Side-chain changes in a minibinder against a 3'-5' exonuclease

The target was a 3'-5' exonuclease: MNYIILDLEATCWEDKSTRMQNEIIEIGAVKLDEQGHQIDEFCEFIKPKLNQQLSEFCKKLTTITQTDIDRADTYDVVVEAFKDWIDIDEPYLLCSWGVYDKKQFEKDCNLYGLDTDWLYYHISLKHQYADIKGLERPIGMGGALRKEGLKLEGTHHRGIDDARNIAKIFKANLTEWEV

The starting binder was: QLEVLSEDELRALFRAYKAWWKARPLGDPDAPLYAEEREEFIREFRPFLRRNYAGGDSFDIEAAMAEDQ

In silico complex, binder last:
Amino acid sequence: MNYIILDLEATCWEDKSTRMQNEIIEIGAVKLDEQGHQIDEFCEFIKPKLNQQLSEFCKKLTTITQTDIDRADTYDVVVEAFKDWIDIDEPYLLCSWGVYDKKQFEKDCNLYGLDTDWLYYHISLKHQYADIKGLERPIGMGGALRKEGLKLEGTHHRGIDDARNIAKIFKANLTEWEV
Amino acid sequence: QLEVLSEDELRALFRAYKAWWKARPLGDPDAPLYAEEREEFIREFRPFLRRNYAGGDSFDIEAAMAEDQ
Repeated sequence: MNYIILDLEATCWEDKSTRMQNEIIEIGAVKLDEQGHQIDEFCEFIKPKLNQQLSEFCKKLTTITQTDIDRADTYDVVVEAFKDWIDIDEPYLLCSWGVYDKKQFEKDCNLYGLDTDWLYYHISLKHQYADIKGLERPIGMGGALRKEGLKLEGTHHRGIDDARNIAKIFKANLTEWEV
Repeated sequence: QLEVLSEDELRALFRAYKAWWKARPLGDPDAPLYAEEREEFIREFRPFLRRNYAGGDSFDIEAAMAEDQ
């Protein structure tokens, strides 16, 4: 079984009064073997379908540029490449910091009429981490890094860099996760 | 050239950033921030302000958090 440690970035807006559908614009992932050794990484940008012009808020938060998005393939192309990269016909487990990324994948799959069965094999590291450490409430990745004595490396709020940092927390607790 | 925001615009930005920051890990933008989360939020928001906005260092994040409770 391979562990797929992932993080997504999505379109977002400063103005909460305007409801717009968030769309994935980056998939970042790290593939680990059963011993927690890194096998490979996946990092792809995605051109959104509904709102192709990134907000200034989104660009400042993620540091993802309009050029990055304009050059990218659409979600249906990129997510198929991601499923091939996972190798979904062999044992795997999706791991993210919370359940939100699974829900975002489901929304984007539904937008494109794509199947979601491959998302069934998923755990929230955030919730399990709280249980493992006896925390009263779940905490964010940054807090968990500090509890482990680990440094946040790379650009926070880029999917690939966040996936790398989550993988450090995962490896530090490899024998504790309910997988 | 960094963007200049008024005090009211900084407060609006603080609320938008907080809502976004909370929604990513928890999915509830209106949930309160607790002890360690508050410290982690400040640790992330202050560099974001410095990087993007003139005078961001003078914005009192802790006062804004107290008002938002």

All structures and outcomes here were computed, and none was confirmed by experiment.

The first design carried L26E in a binder loop and came out ahead in the prediction, becoming the baseline. Leu26 had no steady partner, whereas Glu26 grazed the target's Tyr100 and Lys126. The binder also shifted, rearranging the contacts of its first helix, so the benefit may not have been purely local.

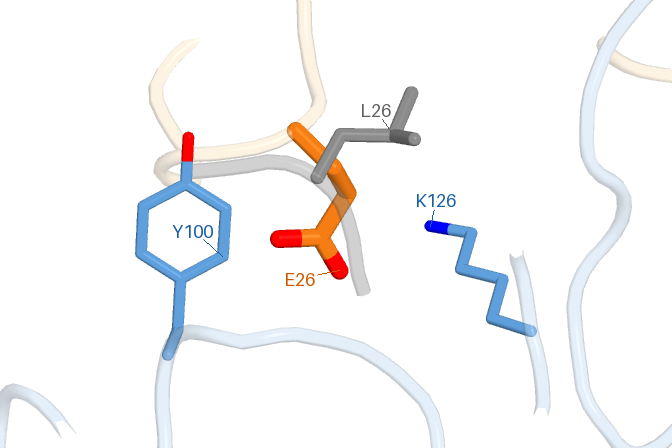
L26E beside target Tyr100 and Lys126, with the old side chain gray, the new one orange and target residues blue. Only one of the repeated predictions is pictured each time, with dashes for its possible hydrogen bonds; only those that persist from model to model count as bonds in the text.

A12S/Y17F/W20V/R24K, all in the first helix, was predicted to boost binding and was kept. The pose moved again. Ser12 gained a hydrogen bond to target Glu14, while Phe17 and the smaller Val20 settled on the hydrophobic patch formed by target Phe57 and Leu61. Arg24 had lacked a steady contact in the baseline, but Lys24 paired with the target's acidic Asp7 and Glu9 and bonded to its Leu8 backbone. No single change could be credited.

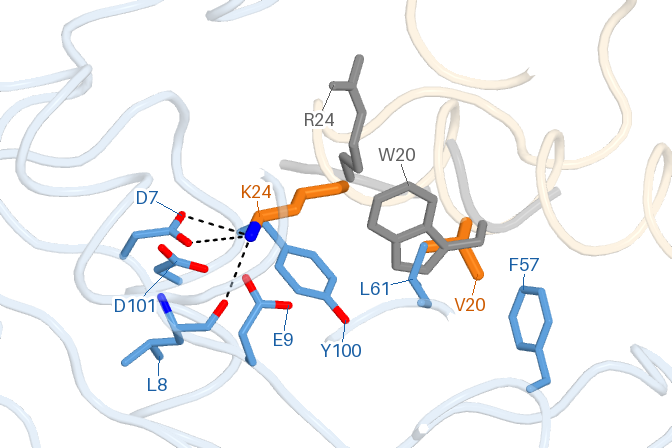
W20V and R24K near target Asp7, Glu9, Phe57 and Leu61, with the old binder laid onto the new pose.

With L13F, the binder came out behind in the prediction. Leu13 had rested against target Glu14 and Phe57, and the larger ring reached Glu56 and Lys60 as well. However, binder Glu3 lost its salt bridge to target Lys60, and binder Lys24 and Phe48 each lost a contact, suggesting that the bulk disturbed more than it added.

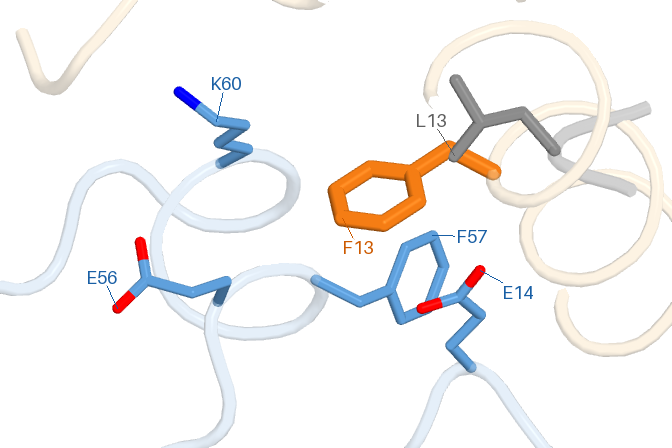
L13F among target Glu14, Glu56, Phe57 and Lys60.

The loop change D30R made the design far less likely to bind, by the model. Asp30 had formed a salt bridge with target Lys16, and the variant could not be placed reliably. Reversing the charge probably turned an attraction into a repulsion.

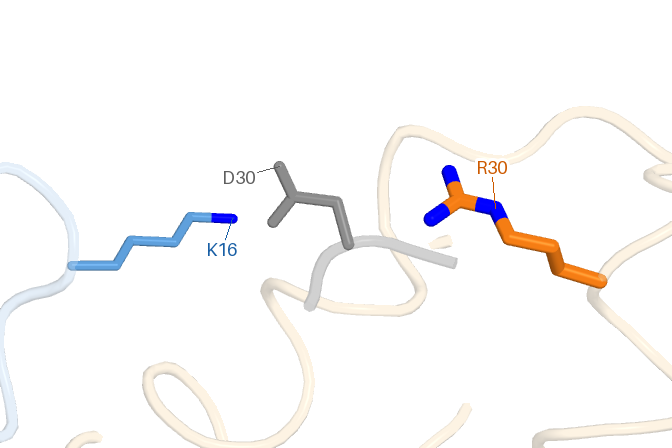
D30R beside target Lys16, laid onto the baseline pose.

L13P/K24M/E36Q/R43H, spread over both helices, was predicted to destabilize the complex greatly, and no dependable pose emerged. The changes removed the charges that had paired Lys24 with target Asp7 and Glu9, and Glu36 with target Arg137. Proline may also have distorted the first helix.

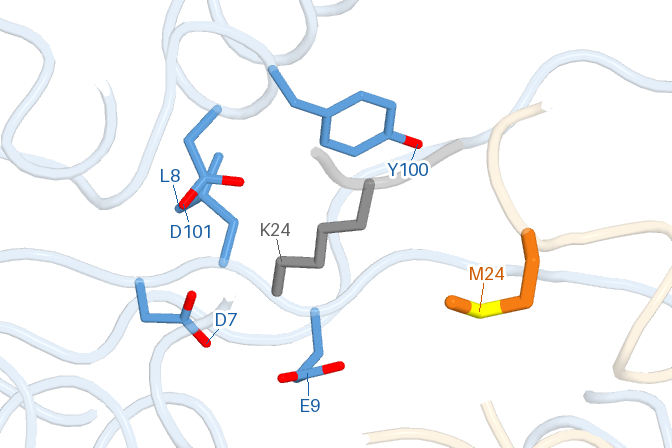
K24M near target Asp7, Leu8 and Glu9, laid onto the baseline pose.

L10V/A23E/P25S, in the first helix, came out far ahead in the prediction and became the baseline. Ala23 had only brushed target Tyr100, but the longer Glu23 lay against it. Ser25 kept the backbone hydrogen bond to target Lys126, and Val10, like the leucine before it, had no steady partner. In the second helix, Arg51 and Asn52 gained bonds to the target backbone at Leu61 and Lys60, so better overall seating may have contributed.

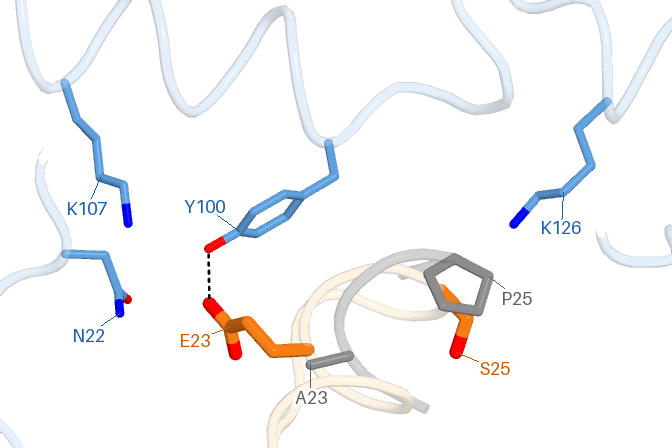
P25S and A23E with target Asn22, Tyr100, Lys107 and Lys126.

E23K/E37F/E44I was predicted to diminish binding sharply, leaving the pose uncertain. It reversed the charge beside target Tyr100 and replaced Glu44, which had hydrogen-bonded to target His156, with a side chain unable to do so. Either seemed a likelier cause than losing Glu37, which had only skimmed target Arg137.

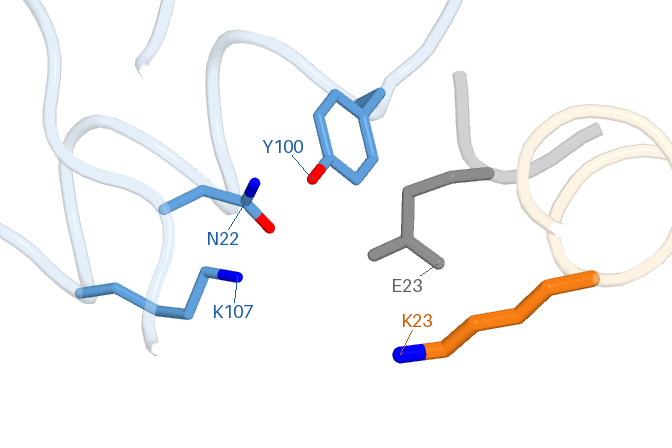
E23K near target Asn22, Tyr100 and Lys107, laid onto the baseline pose.

By the model, E9K/G27I/E36D was more likely to bind, and it was carried forward. The binder's Glu9 had sat at the edge of target Glu14, a like charge, and Lys9 turned that encounter into a salt bridge. The shorter Asp36 preserved the bridge to target Arg137, while Ile27 found no partner. The new charge pair was a plausible cause, though it was not tested alone.

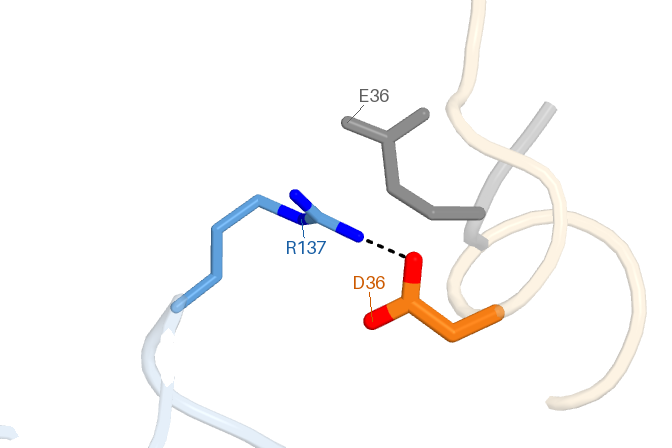
E36D beside target Arg137.

L13F/E26R/E37Y fell far behind in the prediction and yielded no trustworthy pose. In the baseline, Glu26 accepted hydrogen bonds from the backbone of target Val99 and Tyr100 and paired with target Lys126. Arginine is poorly suited to a site offering backbone amides and a positive charge, although L13F had already been unfavorable by itself.

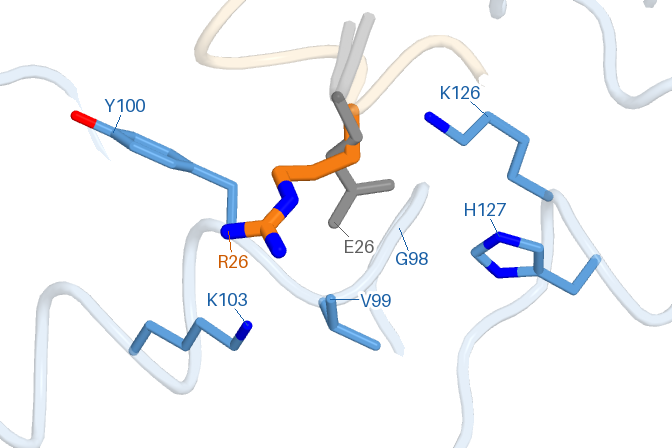
E26R with target Gly98, Val99, Tyr100 and Lys126.

For S12N/F17M/D36W/Y53W, the prediction was a much less stable complex. Asn12 lost serine's hydrogen bond to target Glu14, and Trp36 exchanged a salt bridge for packing against target Arg137 and Ile139. Met17 and Trp53 kept their predecessors' partners, which pointed tentatively to the lost polar contacts.

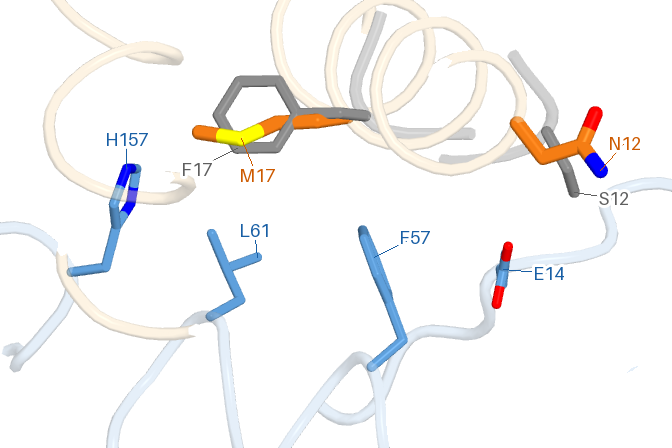
F17M and S12N with target Glu14, Phe57, Leu61 and His157.

S12A/E26L/R51E was predicted to diminish binding greatly. Ala12 could not bond to target Glu14, and Glu51 lost arginine's hold on the backbone of target Lys60 and Leu61. In a shifted pose, Leu26 left the glutamate's site for target Trp97 and Met141. That hydrophobic contact apparently did not make up for the losses.

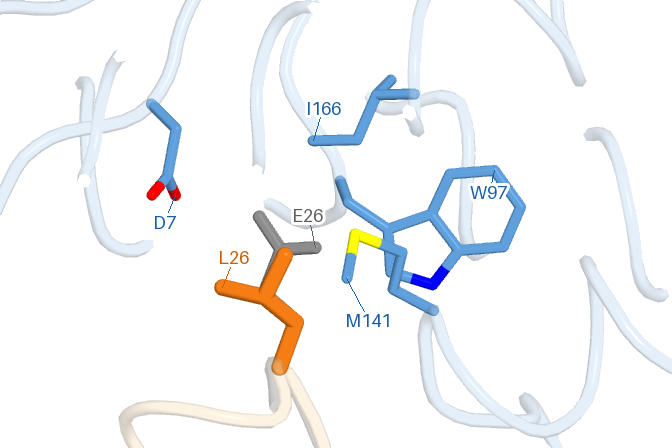
E26L near target Trp97 and Met141, with the old binder laid onto the new pose.

The design with K9E/W21F/E23L/Y34S was less likely to bind, by the model. Binder position 9 lost its salt bridge to target Glu14, and Ser34 scarcely reached target Arg137, against which tyrosine had lain. That arginine switched its bridge from binder Asp36 to Glu37. Leu23 still met target Tyr100 and position 21 remained without a partner, so the cost more plausibly arose at positions 9 and 34.

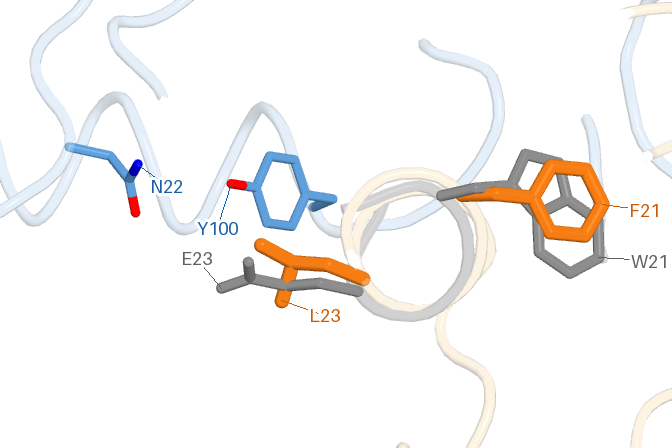
E23L and W21F with target Asn22 and Tyr100.

K24F/E26I/E40W came out far behind in the prediction, with no reliable placement. The original side chains had formed salt bridges with target Glu9, Lys126 and Arg146, respectively. Hydrophobic replacements presumably left those charges uncompensated.

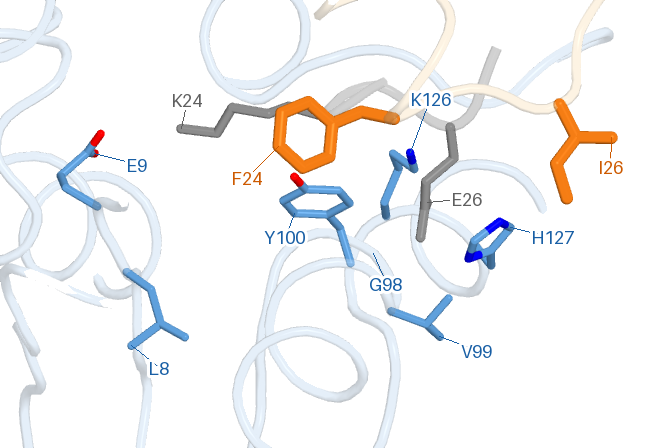
E26I and K24F near target Glu9, Tyr100 and Lys126, laid onto the baseline pose.

S12H/A16N/V20A/E40S was predicted to destabilize the complex markedly. His12 bonded to target Asp15 instead of Glu14, and Ser40 kept only a hydrogen bond where glutamate had bridged to target Arg146. Neither the polar Asn16 nor the small Ala20 retained contact with target Phe57, so poorer coverage of that ring probably contributed.

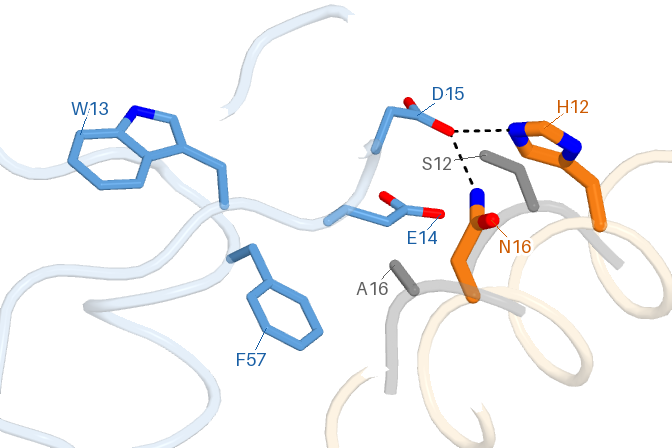
A16N and S12H with target Trp13, Glu14, Asp15 and Phe57.

L2K, near the binder's amino terminus, left predicted binding about the same and was not kept. Neither side chain engaged the target steadily.

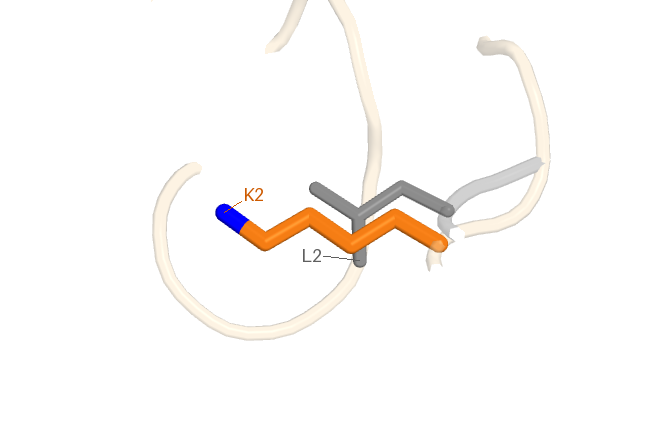
L2K, with no target residue close enough to draw.

E26V was predicted to diminish binding. Valine lost the hydrogen bonds to the backbone of target Val99 and Tyr100 and the bridge to Lys126, and made no lasting contact in return. Binder Phe17 and Glu44 also lost contacts. As a single change, it supported the inference that the carboxylate at position 26 helped seat the binder.

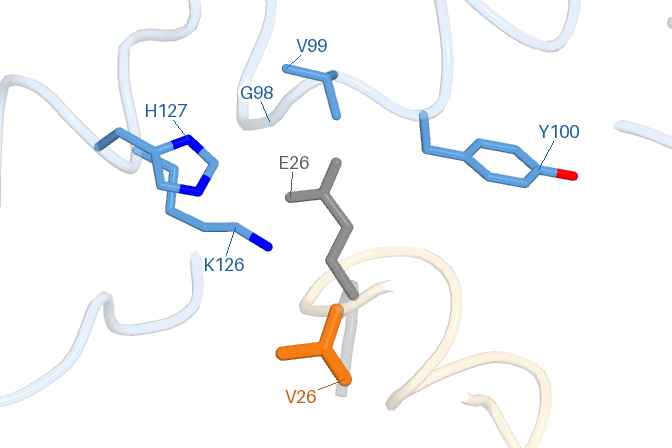
E26V with target Gly98, Val99, Tyr100 and Lys126.

G55N, in the loop after the second helix, was predicted to stabilize the complex and entered the baseline. Neither residue touched the target steadily. Binder Arg51 gained contact with target Thr63, but the contacts did not clearly explain the gain.

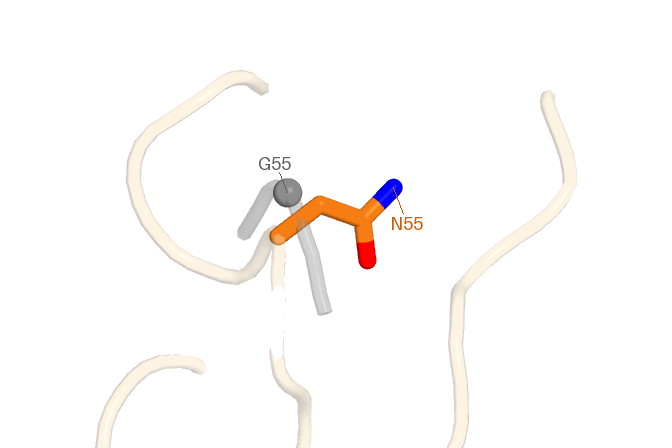
G55N, with no target residue close enough to draw.

R51N came out about level in the prediction, and arginine was retained. Asn51 gave up the bonds to the backbone of target Lys60 and Leu61 and the contact with Thr63, suggesting that these interactions were dispensable.

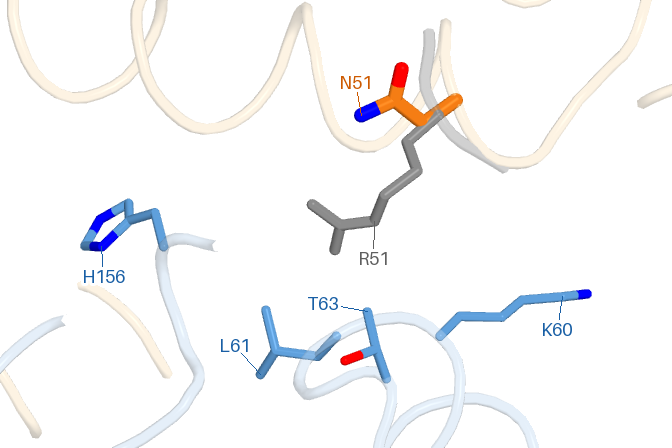
R51N with target Lys60, Leu61, Thr63 and His156.

The best design combined L26E, A12S/Y17F/W20V/R24K, L10V/A23E/P25S, E9K/G27I/E36D and G55N. It came out far ahead of the start in the prediction, with a confidently modelled interface.

Its sequence was: QLEVLSEDKVRSLFRAFKAVWKEKSEIDPDAPLYADEREEFIREFRPFLRRNYANGDSFDIEAAMAEDQ

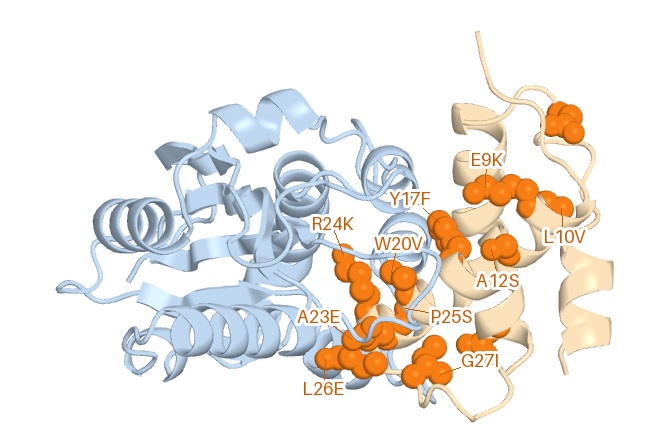
The final complex, with the target pale blue, the binder pale orange and side chains that differ from the start as orange spheres.

Overall, the predictions favored a binder that matched the target's charges. Single changes gave the clearest support to Glu26, facing target Lys126 and the Val99 and Tyr100 backbone, and to Asp30 over arginine, although its bridge to target Lys16 later disappeared. Grouped changes suggested acids at binder positions 36 and 40 for target Arg137 and Arg146, Lys24 for target Glu9, and Lys9 with the small hydrogen-bonding Ser12 for target Glu14. They were also consistent with glutamates at 23, against target Tyr100, and at 44, beside target His156 and His157.

Over the target's Phe57 and Leu61, the favored designs placed the nonpolar Leu13, Ala16, Phe17, Val20 and Phe48. The predictions disfavored an aromatic ring at position 13 and designs that reversed paired charges or traded them for hydrophobic bulk, while positions 2 and 51 tolerated lysine and asparagine, respectively.